Researcher: What surface of the target does the binder cover?

Modeller: It covers a patch of helices and loops on a 2Fe-2S ferredoxin-type domain-containing protein from Gammaproteobacteria, where hydrophobic side chains lie alongside polar and charged ones. Every structure and outcome here comes from computer prediction, with nothing measured in a laboratory.

Researcher: The target sequence is: MANRKLQMTLNGQAVGPVEVAEDLPMIDYLHEYQNLTGSRLGCGQGICHACVVIVDNPDGTSEEVRTCITGAHYFDGKKVRTIEGHAQRDENGDIRELNPIQQKFVDQFAFQCSYCAPGFVNAATVLVEKAQRQPIKRSELEQAIEDSLGHHICRCTGYVRYYSATRDVLDELGLVKEA

The starting design, a 72-residue minibinder, is: HRFRYYLRRRDPKALRKYFLEFQKNPEDFDALFGPGNREEFLRRAKSLSDEEFFKMLMGFFALNYGGYPDFQ

Backbone model:
């Protein structure tokens, strides 16, 4: 029982099937099998959220999953997005457009190191996409941002800028209901 | 392009120097950094310290191209 077949849609591309160990952590699958190193091994204990990826559910919702404490086989048959998949690229790999959170982070200087930023971008992206499906009431906005970003630990003291950038994206895209 | 090389060496002065030359071709710049970002990145290259600019570029590449596990 050393291995099982694993396949998924990763950043919009089908990968696998490939035989991997039943107990392989997802973070190791991303690093060792896919050469995707943007997901960070932070605490290794599920606390800091630097390792999260996005799982897109069949019903159109999305969730964050911590890859350091979750086995790769949990993701079998799922649609997964990592930080490397957020920018829109053409067939040559050239960036056509950053996603709104990435662009806002660039505009507002919201990242000062590469370690914590990917997790915050993933969390904020999930929130923006949720708001695109159902705009957020102004009275609930700050709680929604806190629920999205509040579990992420910032080691580089940039977290205030991550919050303000996320708020600005939601406002600028018209995703906040005033009533 | 050679941004990963300079980021891996952790050489902020060389990275800034390379950036200032690279940005002179707008088409190459936009392909790597996304349209609409050249003016702001250039402003930062001229105004930030070597270390601040290095960290900003390292963050951008980590967000868009992956990074090394040991970024500080």
């Amino acid at each position: 029982m050393a291995n099982r077949k694993l396949q998924m849609t990763l950043n919009g591309q089908a990968v696998g099937p490939v035989e991997v160990a039943e107990d392989l952590p997802m973070i190791d699958y991303l690093h060792e099998y896919q050469n995707l190193t943007g997901s960070r091994l932070g605490c290794g204990q599920g606390i800091c959220h630097a390792c999260v990826v996005i799982v897109d559910n069949p019903d159109g919702t999305s969730e964050e999953v911590r890859t350091c404490i979750t086995g790769a086989h949990y993701f079998d048959g799922k649609k997964v997005r990592t930080i490397e998949g957020h920018a829109q690229r053409d067939e040559n790999g050239d960036i056509r457009e950053l996603n709104p959170i990435q662009q806002k982070f660039v505009d507002q200087f919201a990242f000062q190191c590469s370690y914590c930023a990917p997790g915050f971008v993933n969390a904020a992206t999930v929130l923006v996409e949720k708001a695109q499906r159902q705009p957020i009431k102004r009275s609930e906005l700050e709680q929604a941002i806190e629920d999205s970003l509040g579990h992420h630990i910032c080691r580089c003291t940039g977290y205030v800028r991550y919050y303000s950038a996320t708020r600005d994206v939601l406002d600028e895209l018209g995703l906040v209901k005033e009533a | 392009h050679r941004f990963r090389y300079y980021l891996r060496r952790r050489d902020p002065k060389a990275l800034r120097k390379y950036f200032l030359e690279f940005q002179k071709n707008p088409e190459d710049f936009d392909a790597l950094f996304g349209p609409g970002n050249r003016e702001e990145f250039l402003r930062r290259a001229k105004s930030l310290s070597d270390e601040e600019f290095f960290k900003m570029l390292m963050g951008f590449f980590a967000l868009n191209y992956g990074g090394y596990p040991d970024f500080q």

How do they fit together?

Modeller: The binder's helix 5 sets L63 against the target's I83, F111, A117, P118 and V121. Binder F41 and F60 cover target V106, while binder L48 and M56 meet target F109. From helix 4, N37 hydrogen-bonds to target Q103, and R44 to the backbone of target V106 and D107. The binder's tail reaches target T37 and R40. Each trial is compared with the reference, meaning the best design so far.

Researcher: The first trial makes four substitutions: N to M at position 37, L to Q at 48, A to M at 62 and F to R at 71. What happens?

Modeller: The modelled interface deteriorates, so the start remains the reference. There, N37 bonds to target Q103, L48 rests on target F109, and A62 and F71 touch target S114. The variant cannot be placed reliably, so its contacts are unknown, and no single substitution can be blamed.

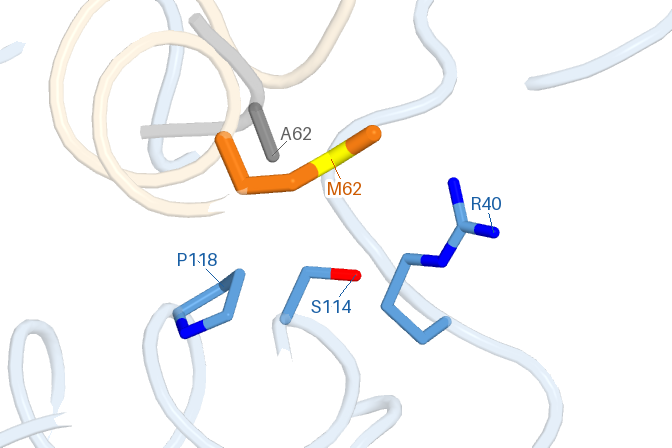
A to M at position 62 near target R40, S114 and P118, with the old side chain gray, the new one orange and target residues blue. Dashes in these pictures mark polar contacts in a single prediction; the text counts only contacts that most of the models share.

Researcher: What about A to G at position 31, in helix 3?

Modeller: Predicted binding is about the same, and the reference stays. Glycine gives up alanine's contact with target D94 but keeps the backbone-to-backbone hydrogen bond with target I95. The methyl group seems to contribute little.

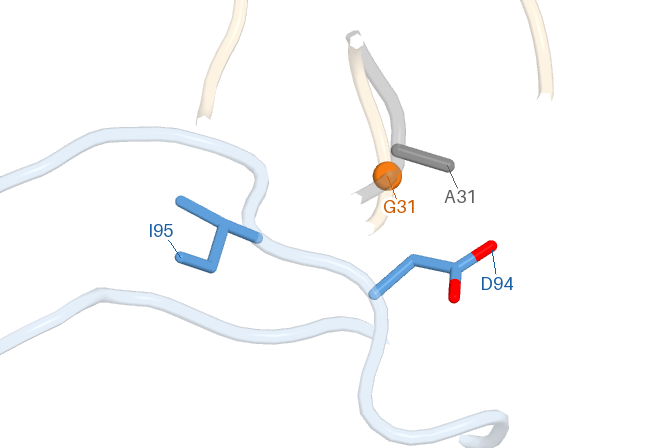
A to G at position 31, beside target D94 and I95.

Researcher: How does the design fare with A to H at position 31, A to L at 62, L to K at 63 and G to Y at 67?

Modeller: It is predicted to bind far more weakly, and no dependable arrangement emerges. In the reference, A31 touches target D94, A62 touches target S114, and G67 bonds through its backbone to target T37. Putting a charged lysine into the hydrophobic surroundings of L63 is a plausible cost, but this trial does not isolate it.

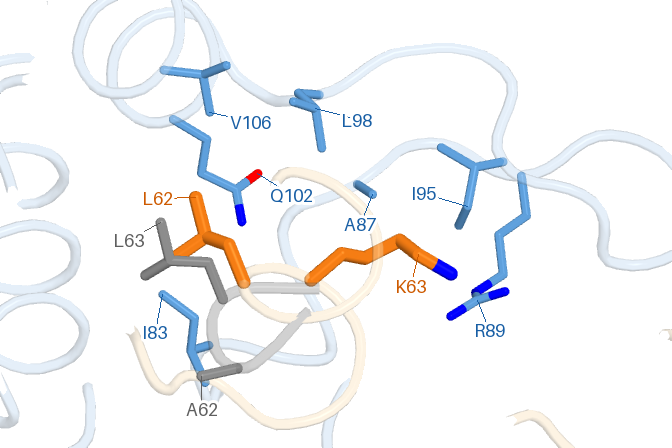
L to K at position 63 and A to L at 62, with target residues including I83, L98, Q102 and V106.

Researcher: And G to R at position 34, in the loop after helix 3?

Modeller: The modelled interface deteriorates sharply. Glycine only grazes target I95, and the variant's placement is uncertain, so contacts do not explain the loss. The loop may need glycine's small size or its unusual backbone angles.

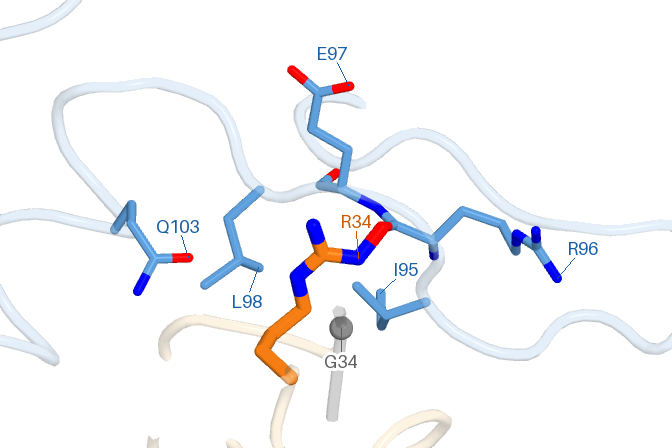
G to R at position 34, near target I95, R96, E97, L98 and Q103.

Researcher: What does A to E at position 31 do?

Modeller: Predicted binding becomes much weaker. Alanine lies against target D94 and bonds to the target's I95 backbone, whereas the glutamate variant has no trustworthy placement. Since glycine is tolerated, repulsion from target D94 is a likelier cause than the loss of alanine's packing.

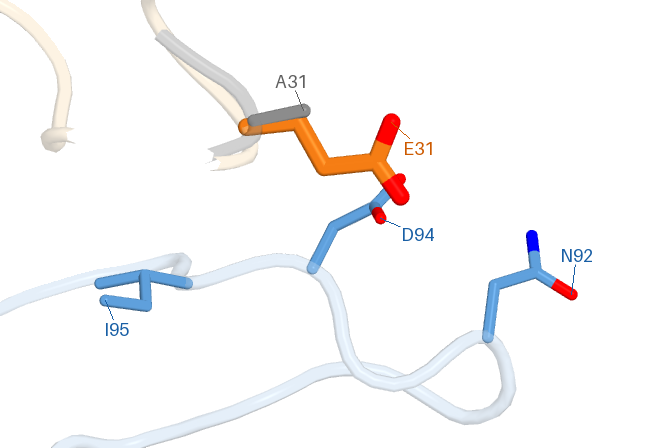
A to E at position 31, with the variant overlaid on the earlier design's pose near target N92, D94 and I95.

Researcher: What follows from N to V at position 64, in helix 5?

Modeller: The modelled interface improves greatly, and this design becomes the reference. Asparagine touches target I95 and hydrogen-bonds to target Q102 and, through its backbone, target R89. Valine instead rests against target L98. Binder G66 also gains a backbone bond with target G38, while L63 loses touch with target A117. A compact nonpolar side chain may suit this spot because, unlike an amide, it costs little to remove from water.

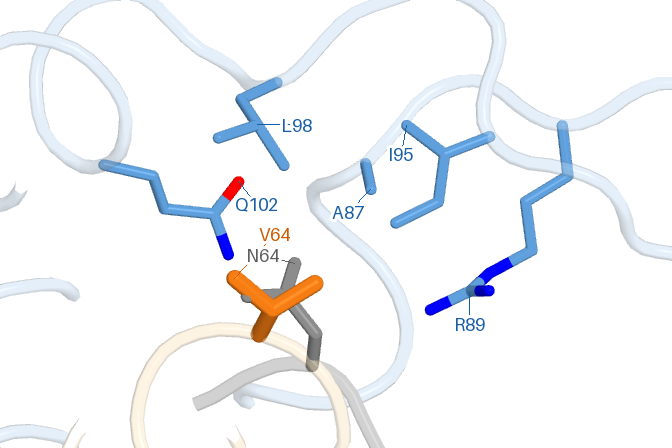
N to V at position 64, among target R89, I95, L98 and Q102.

Researcher: With V64 in place, what comes of L to F at position 7, M to F at 56, Y to G at 65 and P to R at 69?

Modeller: The design is predicted to bind more tightly, and all four substitutions carry forward. In the tail, P69 has no steady contact, but R69 forms a salt bridge with target E32, hydrogen-bonds to target N35 and the target's H31 backbone, and lies against target T37. In helix 5, F56 keeps methionine's contact with target F109 and adds target F111. G65 gives up tyrosine's packing against target R89 and I95, and position 7, in helix 1, has no lasting contact either way.

Among other shifts, V64 moves from target L98 to I95, and Y68 gains contact with target T37. The charge pairing and aromatic packing both look helpful, but their contributions cannot be separated.

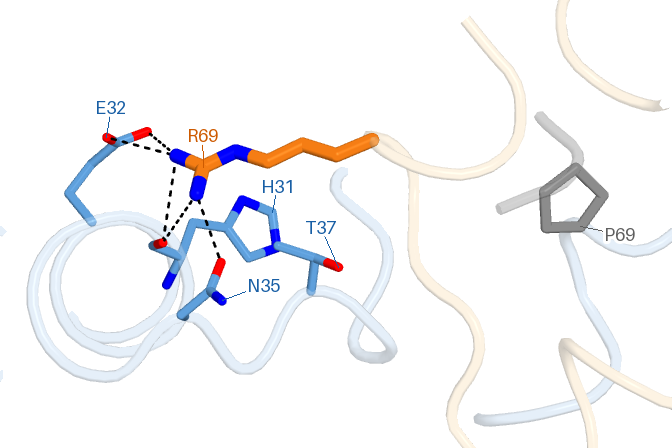
P to R at position 69, with the old binder overlaid on the new pose beside target H31, E32, N35 and T37.

Researcher: What about D to E at position 30, R to K at 44, M to R at 58 and G to R at 59?

Modeller: The modelled interface deteriorates greatly, so the reference holds. R59 gains contacts with target F111, Q112 and S114, but K44 lacks arginine's bonds to the backbone of target V106 and D107, and R58 loses methionine's contact with target S114. Position 30 skims target I95 either way. Binder G66 and R69 also lose hydrogen bonds. The losses may outweigh the gains, though no one substitution is isolated.

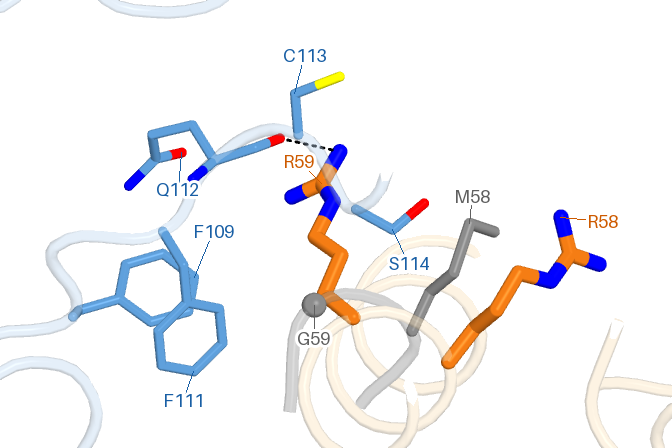
G to R at position 59 and M to R at 58, near target F109, F111, Q112 and S114.

Researcher: How does A to S at position 62, in helix 5, turn out?

Modeller: The modelled interface improves, and S62 joins the reference. Alanine simply touches target S114 and P118, whereas serine hydrogen-bonds to target R40 and S114. Binder F56 also reaches target V106 and F60 reaches target L98, although Y68 loses a backbone bond with target T37. The hydroxyl seems to satisfy polar neighbours while adding little bulk.

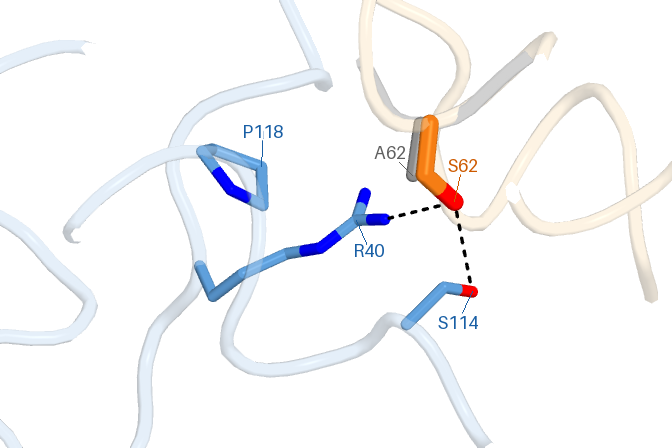
A to S at position 62, beside target R40, S114 and P118.

Researcher: And S to E at position 62?

Modeller: That variant is predicted to bind much more weakly. Glutamate makes a salt bridge with target R40 and touches target S114, but no longer hydrogen-bonds to the latter. Although L63 gains packing, G66 loses its backbone bond to target R40, and Y68 loses target H31 and E32. The longer, charged side chain appears to win its salt bridge at the tail's expense.

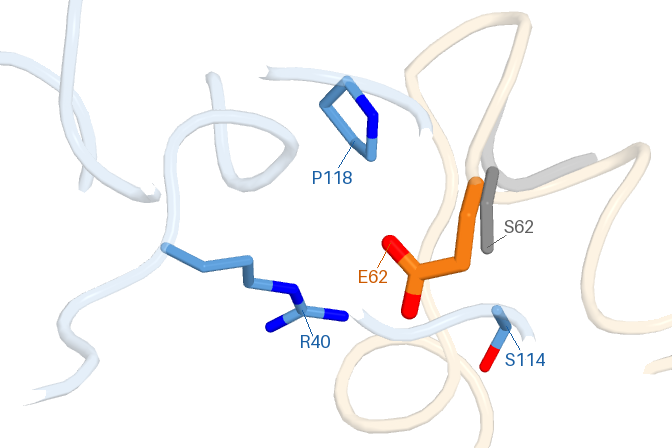
S to E at position 62, with target R40, S114 and P118.

Researcher: What is the effect of G to V at position 65, just after helix 5?

Modeller: The modelled interface deteriorates markedly. Glycine brushes target T37, G38, I83 and E84, and valine makes only faint contact with target E84 and R89. Next door, V64 trades target R89 and I95 for L98, which binder F60 loses. A branched side chain may distort this turn and shift the end of the helix.

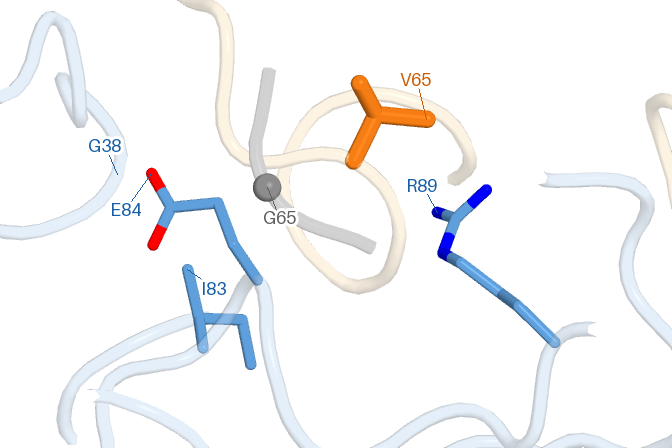
G to V at position 65, near target G38, I83, E84 and R89.

Researcher: What happens with R to K at position 44, F to M at 56, S to Q at 62 and R to Y at 69?

Modeller: Much weaker binding is predicted. K44 touches target F109 but loses the bonds to the target backbone, and M56 lets go of target V106. Q62 meets target S114 without serine's hydrogen bonds, and Y69 exchanges arginine's network around target E32 for a glancing contact with target R40. The lost polar interactions probably matter, but the blame cannot be divided.

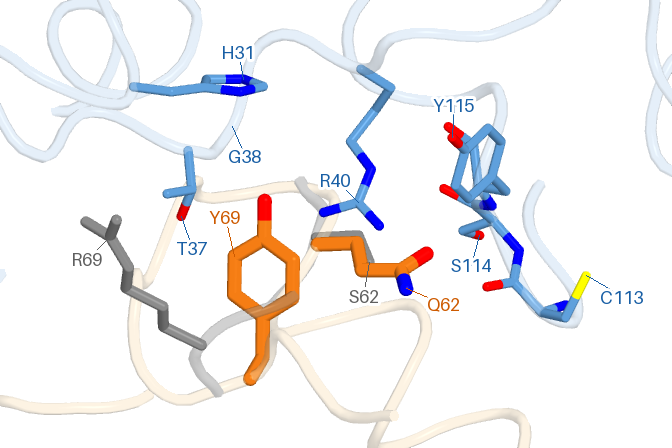
S to Q at position 62 and R to Y at 69, with target residues including H31, T37, R40 and S114.

Researcher: What about S to Y at position 62?

Modeller: The modelled interface deteriorates. Tyrosine lies against target R40 and S114 instead of hydrogen-bonding to them. Binder F56 loses target V106, and G66 loses its bond to target R40, as it does with glutamate. Together these trials suggest that position 62 needs to be small as well as polar.

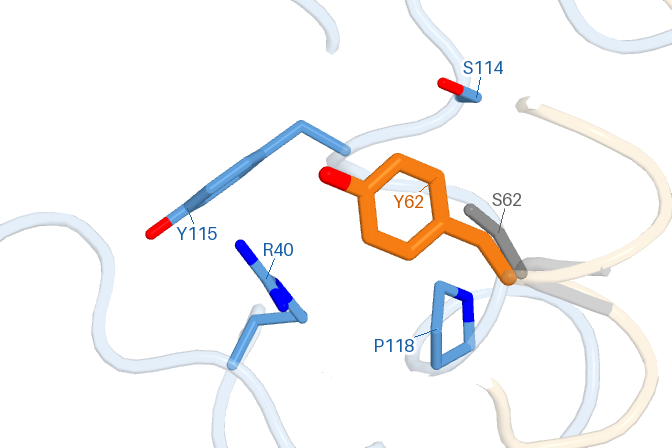
S to Y at position 62, among target R40, S114, Y115 and P118.

Researcher: And A to K at position 31?

Modeller: The modelled interface is essentially unchanged, so the reference keeps alanine. Lysine preserves both the contact with target D94 and the backbone bond with target I95. With glycine and lysine both tolerated, glutamate's problem looks more like charge than size, though lysine is assessed in a later reference.

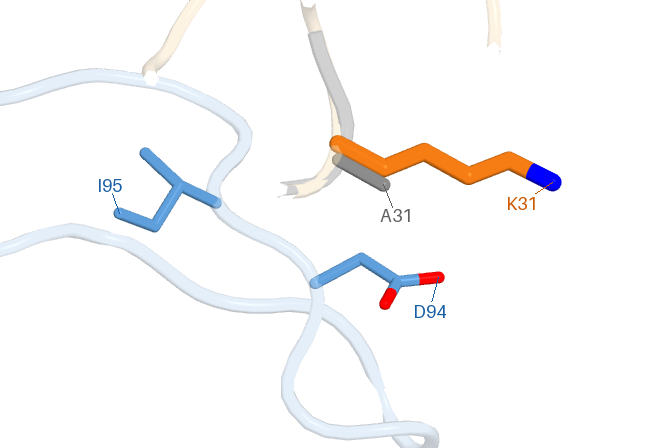
A to K at position 31, beside target D94 and I95.

Researcher: How does G to S at position 65 fare?

Modeller: The design is predicted to bind far more weakly. Like glycine, serine only skims the surface around target G38, I83 and E84. However, F60 loses target L98, and Y68 loses target H31 and E32. Since serine and valine are both costly, this version of the loop probably depends on glycine's backbone freedom.

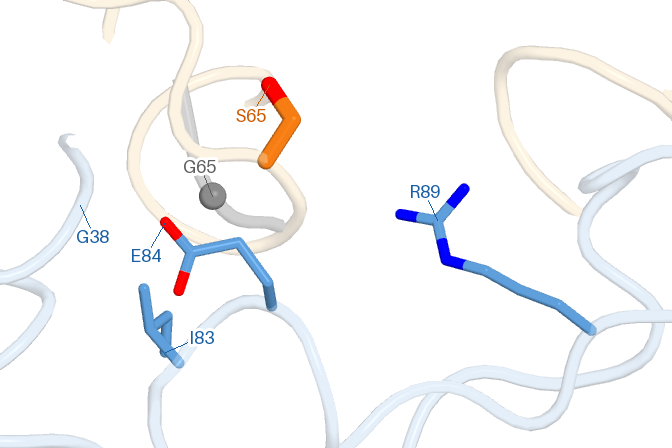
G to S at position 65, near target G38, I83, E84 and R89.

Researcher: What comes of D to N at position 30, K to R at 55, V to R at 64 and Y to N at 68?

Modeller: The modelled interface deteriorates severely. Positions 30 and 55 have only marginal contacts before and after. R64 keeps valine's contacts but brings a positive charge close to target R89. N68 bonds to target T37 and R40, yet gives up tyrosine's contacts with target H31 and E32, and R69 loses its salt bridge to target E32. Repulsion and a rearranged tail could both contribute, despite extra packing by L63.

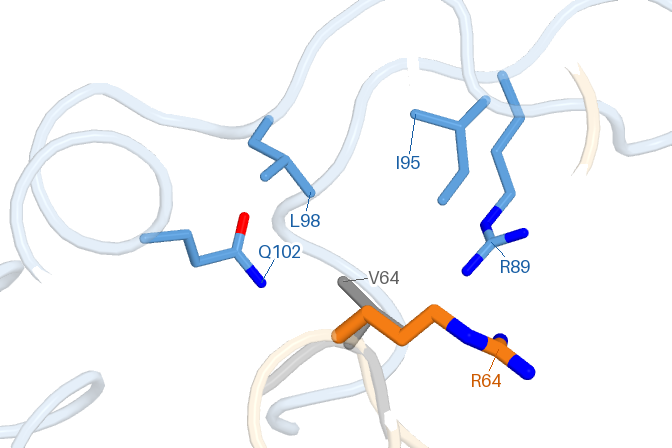
V to R at position 64, among target R89, I95, L98 and Q102.

Researcher: Which design is best overall?

Modeller: It is the one carrying F7, F56, S62, V64, G65 and R69. Its interface is modelled with confidence, and it is predicted to bind far more tightly than the start.

Its sequence is: HRFRYYFRRRDPKALRKYFLEFQKNPEDFDALFGPGNREEFLRRAKSLSDEEFFKFLMGFFSLVGGGYRDFQ

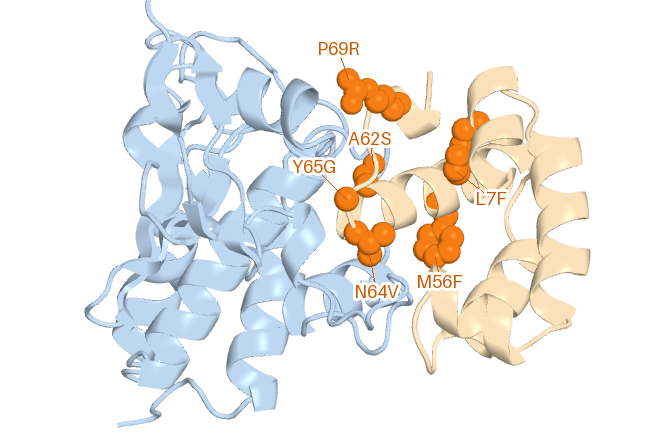
The whole final complex, with the target pale blue, the binder pale orange and side chains that differ from the start as orange spheres.

Researcher: So what does this target want from a binder?

Modeller: The predictions favor a hydrophobic centre, with binder F41, F56, F60 and L63 covering target L98, F105, V106, F109 and F111, and a compact nonpolar valine at 64 beside target I95. Around it, they favor a small hydroxyl at 62 for target R40 and S114, and glycine at 65. Positions 62, 64 and 65 have support from single substitutions. The case for arginine at 44 against the target backbone, an aromatic ring at 56, and Y68 and R69 around target H31 and E32 rests on contacts and combined changes.

The predictions disfavor glutamate at 31 near target D94, arginine in place of glycine at 34, large side chains at 62, and valine or serine at 65. Less certainly, they also disfavor positive charge at 63 or 64. A new salt bridge or contact seems worthwhile only when the neighbouring interactions largely survive it.